# Mutating a minibinder against a polyketide cyclase

The target is a polyketide cyclase from Gammaproteobacteria: MKVTKKIIINKSAEQVWHLIAHEFDKAHLWMGPIPNSVAMGRGNSKTGAPMEGRICDLNADPNGAKVKEVITDFNEQKKQLAFDVLPVNNPKIVPIKQNHVSMSVRALGPNQAEVIWVASPELKLFAYPFYPLLRLVFPVAFGKLLKGLKAYAESHVLKANTAQA

The starting design is a 74-residue minibinder: SVDDSVDDAAGDVAKELQKIIDAAGEKGYGKAKKYAEKLFDMMLEWVDPFISKMVDEDDYEMFMRIEKKTKKLI

A model of the two together, with the target as the first chain:
Amino acid sequence: MKVTKKIIINKSAEQVWHLIAHEFDKAHLWMGPIPNSVAMGRGNSKTGAPMEGRICDLNADPNGAKVKEVITDFNEQKKQLAFDVLPVNNPKIVPIKQNHVSMSVRALGPNQAEVIWVASPELKLFAYPFYPLLRLVFPVAFGKLLKGLKAYAESHVLKANTAQA
Amino acid sequence: SVDDSVDDAAGDVAKELQKIIDAAGEKGYGKAKKYAEKLFDMMLEWVDPFISKMVDEDDYEMFMRIEKKTKKLI
């Protein structure tokens, strides 16, 4: 299953890229379902990635369900990143084995950018009968996440300097 | 259309659940339909927070119609 969502954000590509990539550990600022997120690991000076990944809480219980998100690709020049999303301590009914996500930022003008979200959720075996339902749920859920990104980015002062390590 | 999307999703989920019911029935499990309905209800409970917090009432109504139709088909 592959889901592509796009959104136009009225900020520069540099500002949007800094938020999603260089502030990768700050997902809780714009992802409504994420009350807390923290950086995981060290950055990579060759790619410019600021960390190996992030650990995001899925509820207010600090011992509750989480996702571990590991950066698998980071390209400063193309403003592209990819990461794997691994459920941790999630209830057994959760249908996702893991999700593969890429995000890219394309400039549309000096103060306008397009974010492209591509997700490839891998389902647990028991969840495959629900594929026809889940293929409708995932685009809605990912679209809502991008709407949150747009709302946050457009209502806050954003950094645009991708300072070298 | 929305109506076509509802019919397609409900029909496809019901078809997949019916395969599970039939396979369990061949093995002599007398509660196969009840277990398939329970699994569907649990999946809907997981899905609900994503759709109930939508700003678009048409999307929410679409998923509720899928639930209702799927249950009628199995």

The site on the target is largely hydrophobic. One stretch runs from Phe126 through Pro129 and Phe130 into a helix bearing Pro132, Leu133, Leu136, Val137 and Val140, while a nearby loop offers Ile93, Val94 and Pro95. The binder meets this surface with three helices.

Nothing here has been assayed: the structures and all effects on binding are a model's predictions. Each mutant is built on the template, the best design so far, and replaces it only if predicted affinity improves.

## Helix 2 and its neighbor, helix 3

Q: On binder helix 2, Leu39 and Met43 both rest against target Phe126 and Phe130, and Met43 also reaches target Pro95. What does valine in place of each do?

A: Predicted affinity decreases. The model cannot place this mutant reliably, so its contacts are unknown. Two short valines may leave the target's aromatic rings poorly covered.

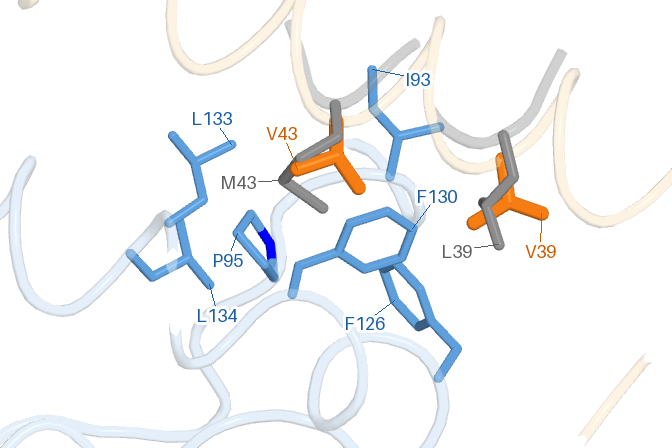
Valine in place of binder Leu39 and Met43 near target Pro95, Phe126 and Phe130, with old side chains gray, new ones orange and target residues blue. These views use one predicted model apiece and draw its polar contacts as dashes; a bond that most other predictions lack is treated as absent in the text.

Q: What about valine in place of Leu39 alone, at that same contact with target Phe126 and Phe130?

A: Computed binding goes down. Val39 keeps Phe130 but loses Phe126, while binder Ile66 picks up target Leu133. Leucine's extra length probably lets it span both rings.

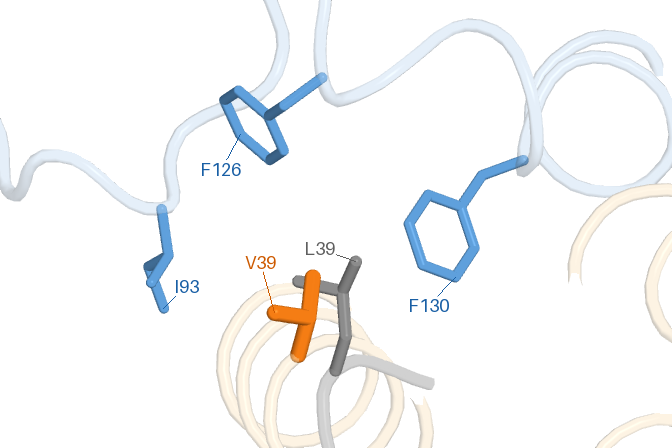
Valine in place of binder Leu39, with target Ile93, Phe126 and Phe130.

Q: Farther along helix 2, Phe50 only grazes target Ala141. How does tyrosine in place of Phe50 fare?

A: It is expected to reduce affinity. No dependable bound structure emerges, so a cost for burying the added hydroxyl is only a guess.

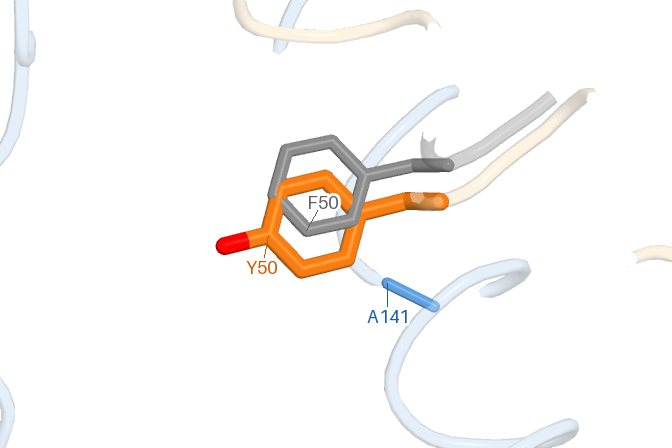
Tyrosine in place of binder Phe50, with target Ala141.

Q: Val47, also on helix 2, lies against target Val137. What happens with phenylalanine in place of Val47?

A: Predicted affinity decreases, and the binder's placement is uncertain. The ring may be too bulky for the space that valine occupies.

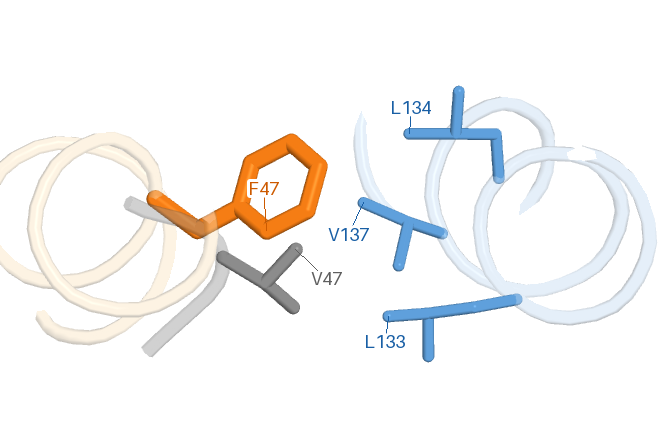
Phenylalanine in place of binder Val47, with target Leu133, Leu134 and Val137.

Q: Met42 on helix 2 contacts target Ile93, and Phe63 on helix 3 covers target Leu133, Leu136, Val137 and Val140. What follows from lysine in place of Met42 and isoleucine in place of Phe63?

A: Computed binding is about the same, so the template stays. Lys42 still meets Ile93, presumably through its hydrocarbon stem. Ile63 retains only Leu133 and Val137, which may be the essential part of that patch.

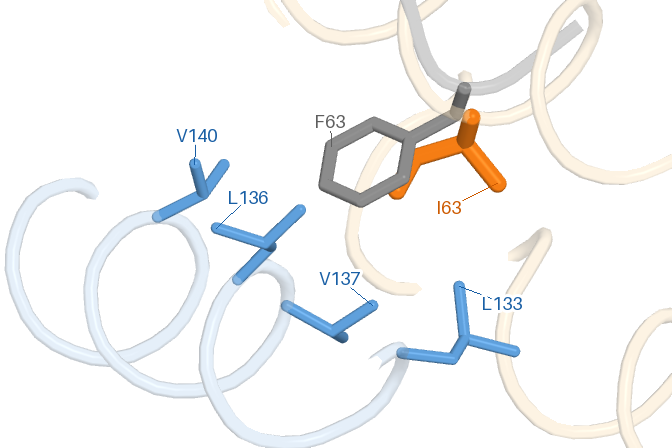
Isoleucine in place of binder Phe63, with target Leu133, Leu136, Val137 and Val140.

Q: At those same contacts, what about isoleucine in place of Met42 and glutamine in place of Phe63?

A: Predicted affinity decreases sharply, and the model finds no convincing complex. A polar amide amid leucines and valines is a plausible cause, though Ile42 could share the blame.

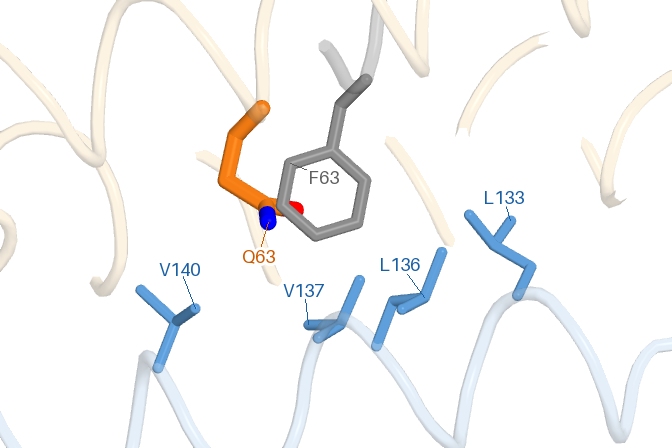
Glutamine in place of binder Phe63, with target Leu133, Leu136, Val137 and Val140.

## Around target Pro132 and Leu133

Q: Ala9 on binder helix 1 just brushes target Pro132 and Leu136. What does methionine in place of Ala9 do?

A: Computed binding goes down, leaving the starting design as the template. Methionine may be too long for the gap, but there is no trustworthy structure to check.

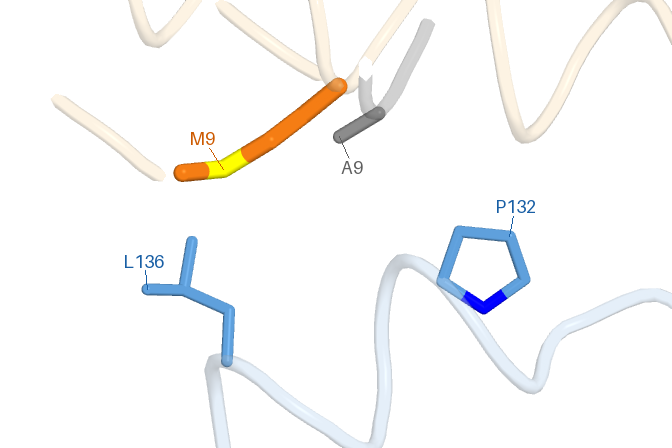
Methionine in place of binder Ala9, with target Pro132 and Leu136.

Q: Phe40 on helix 2 leans on target Phe130. What happens with valine in place of Phe40, together with threonine in place of the lightly engaged Ala9?

A: Predicted affinity increases greatly, and this mutant becomes the template. Thr9 settles against target Pro132, Leu133 and Leu136, while Val40 keeps Phe130. Elsewhere, binder Leu17 gains target Pro129, binder Met42 takes over target Phe126 from Met43, binder Trp46 trades target Ile96 for Ile93, and binder Val47 leaves target Val137.

Threonine may fill a small gap without crowding it, and the smaller Val40 may let the helices reseat. Neither mutation is tested alone, so the credit belongs to the pair.

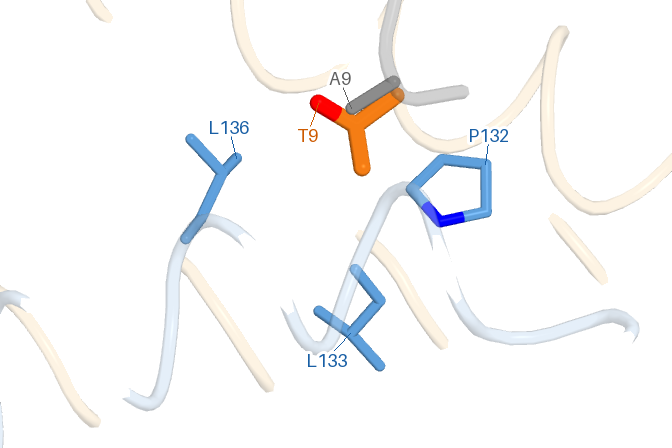
Threonine in place of binder Ala9, with target Pro132, Leu133 and Leu136.

Q: Glu67 on helix 3 sits against target Leu133. How does leucine in place of Glu67 fare?

A: It is expected to enhance affinity, and it joins the template. Leu67 keeps Leu133 and adds target Phe130. A hydrocarbon side chain probably suits these nonpolar neighbors better than a carboxylate, which is costly to pull out of water.

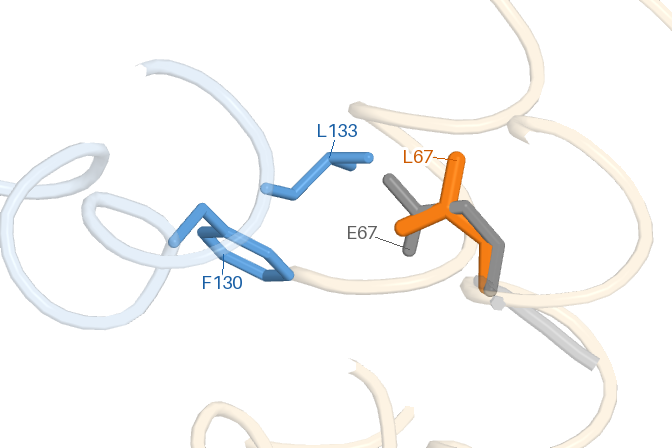
Leucine in place of binder Glu67, with target Phe130 and Leu133.

Q: Val13 on helix 1 now contacts target Phe130 and Pro132. What comes of tyrosine in place of Val13?

A: Computed binding goes down steeply. Tyr13 keeps only Pro132, and binder Thr9 loses target Pro132, Leu133 and Leu136. The large ring likely props this part of helix 1 away from the surface, undoing contacts a full turn away.

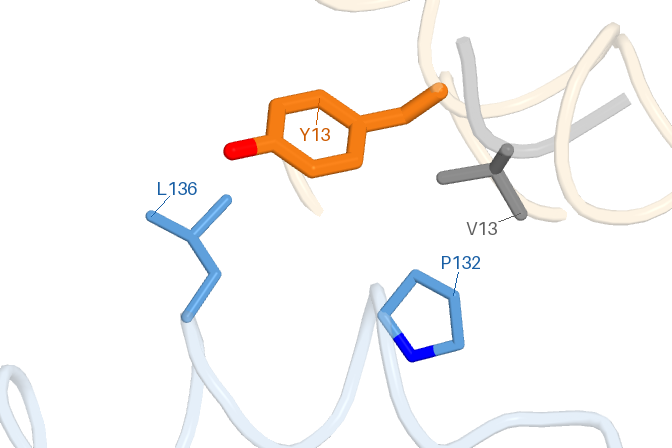
Tyrosine in place of binder Val13, with target Pro132 and Leu136 and the old binder overlaid on the new pose.

## The target's Ile93 loop and the interface edges

Q: Ile20 on helix 1 rests on target Pro129, and Asp56, in a binder loop, forms a salt bridge with target Lys144. What do leucine in place of Ile20 and histidine in place of Asp56 do?

A: Predicted affinity hardly moves, and neither mutation is kept. Both new side chains only skim their partners, suggesting that these contacts contribute little.

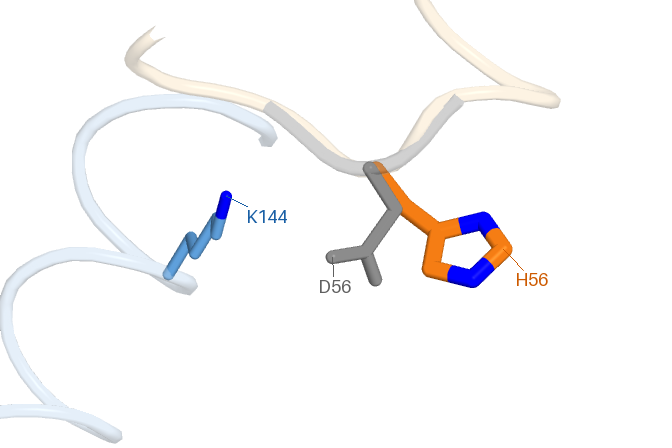
Histidine in place of binder Asp56, with target Lys144.

Q: Trp46 on helix 2 spans target Ile93, Val94, Pro95, Leu134 and Val137. What about arginine in place of Trp46?

A: This mutation is expected to reduce affinity. Arg46 holds only Ile93. Binder Met42 loses target Phe126, and binder Met43 loses target Pro95 and Leu134. New contacts, from binder Met43 and Val47 to target Ile93 and from binder Phe50 to target Leu58, do not compensate. A flexible, charged side chain seems a poor substitute for the broad indole ring.

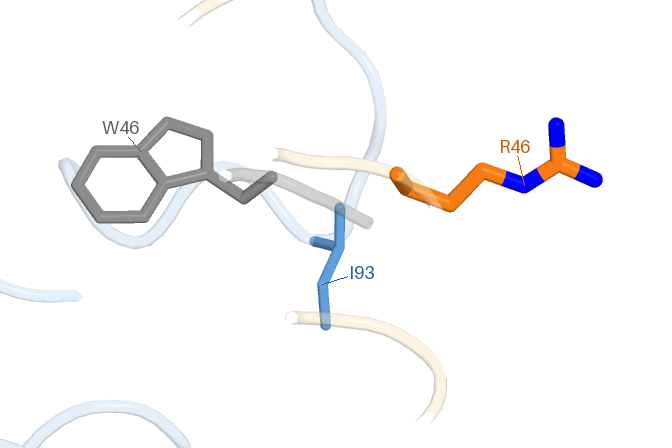
Arginine in place of binder Trp46, with target Ile93 and the old binder overlaid on the new pose.

Q: Back at the salt bridge to target Lys144, what does proline in place of binder Asp56 do?

A: Computed binding holds roughly steady, and the template keeps aspartate. Pro56 makes only glancing contact with target Val140 and Lys144, and binder Met54 loses target Ala141. Again the bridge looks dispensable, perhaps because water competes for both charges.

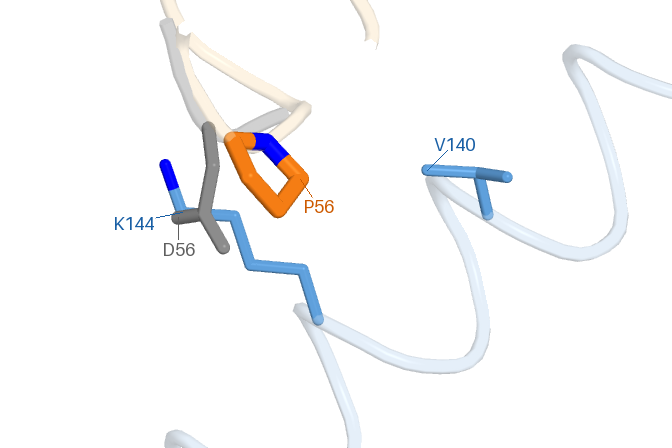
Proline in place of binder Asp56, with target Val140 and Lys144.

Q: Ser5, early in helix 1, scarcely reaches target Leu136. How does glutamate in place of Ser5 fare?

A: Predicted affinity is essentially unchanged, so serine stays. Glu5 does lie against Leu136, but bringing a charge near leucine may offset the added contact.

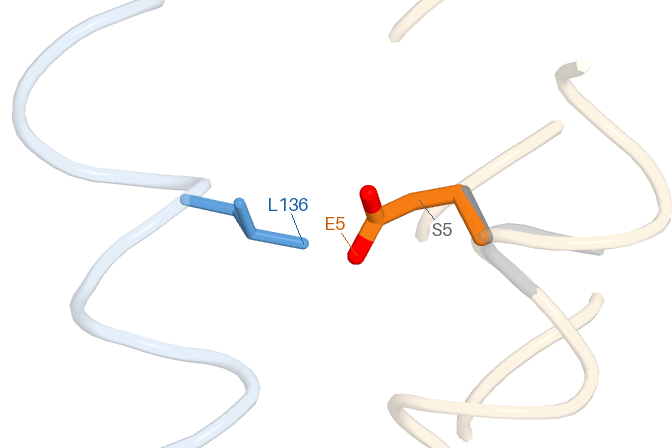
Glutamate in place of binder Ser5, with target Leu136.

Q: Pro49 lies within helix 2 and has no consistent contact with the target. What happens with glutamine in place of Pro49?

A: Computed binding goes up, and the mutation enters the template. Gln49 itself only brushes target Ile93, but binder Glu45 gains that residue and binder Phe50 gains target Val94. Proline cannot donate a backbone hydrogen bond, so replacing it may make the helix more regular and bring its neighbors onto the target loop.

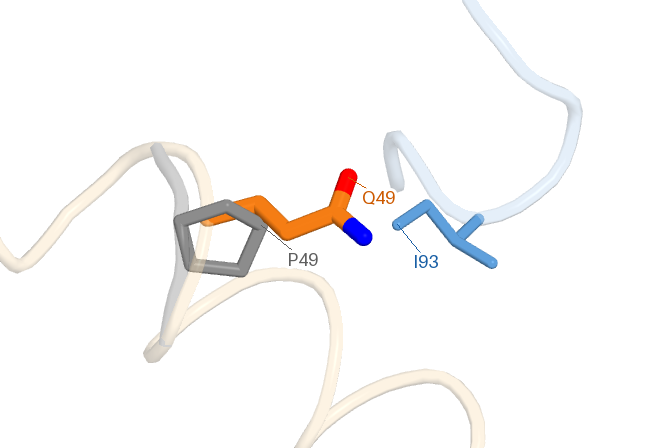
Glutamine in place of binder Pro49, with target Ile93.

## Around target Val137

Q: Ile51 on helix 2 contacts target Val137, while binder Phe63 covers target Leu133, Leu136, Val137 and Val140. What follows from valine in place of Ile51 and tyrosine in place of Phe63?

A: Predicted affinity stays about level, and the template is unchanged. Val51 keeps Val137, though binder Trp46 loses it. Tyr63 gives up Val140, retains the other contacts and forms a hydrogen bond to the backbone of Leu136. The gains and losses may simply cancel.

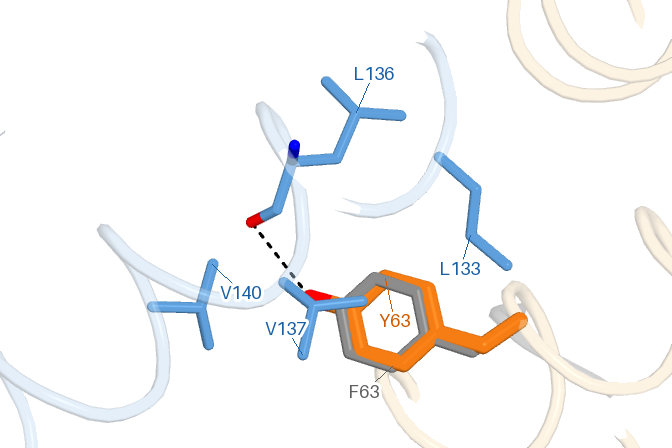
Tyrosine in place of binder Phe63, with target Leu133, Leu136, Val137 and Val140.

## The whole interface

The best design carries Thr9, Val40, Gln49 and Leu67. Its interface is confidently modelled, and its predicted affinity is far above that of the start.

Its sequence is: SVDDSVDDTAGDVAKELQKIIDAAGEKGYGKAKKYAEKLVDMMLEWVDQFISKMVDEDDYEMFMRILKKTKKLI

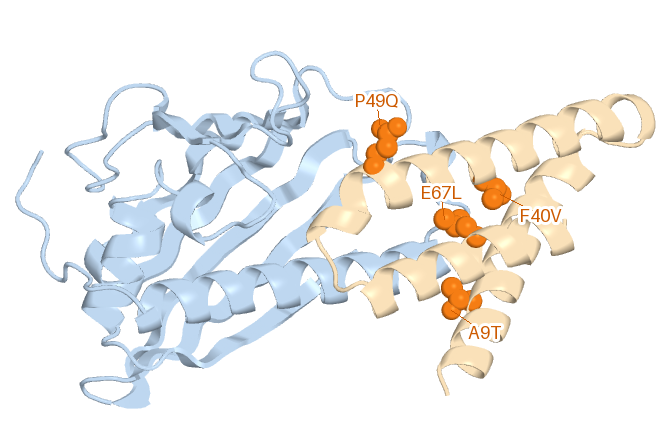
The final complex, with the target pale blue, the binder pale orange and side chains that differ from the start as orange spheres.

The predictions favor a mostly nonpolar binder face with carefully matched side-chain sizes. On helix 2, that means leucine at 39 to span target Phe126 and Phe130, and tryptophan at 46 to link the target's Ile93 loop to its helix, with binder Met43 packed alongside. Glutamine is preferred to proline at 49. Helix 1 does best with compact residues against target Pro132: valine at 13, and threonine at 9 as tested together with valine at 40. On helix 3, leucine is favored over glutamate at 67, while position 63 appears to accept phenylalanine, isoleucine or tyrosine.

Binder positions 5, 20 and 56 look forgiving, even at the cost of the salt bridge. The predictions argue against bulky side chains at 9, 13 and 47, shortening Leu39, tyrosine at 50, arginine at 46, and glutamine at 63, at least when paired with isoleucine at 42.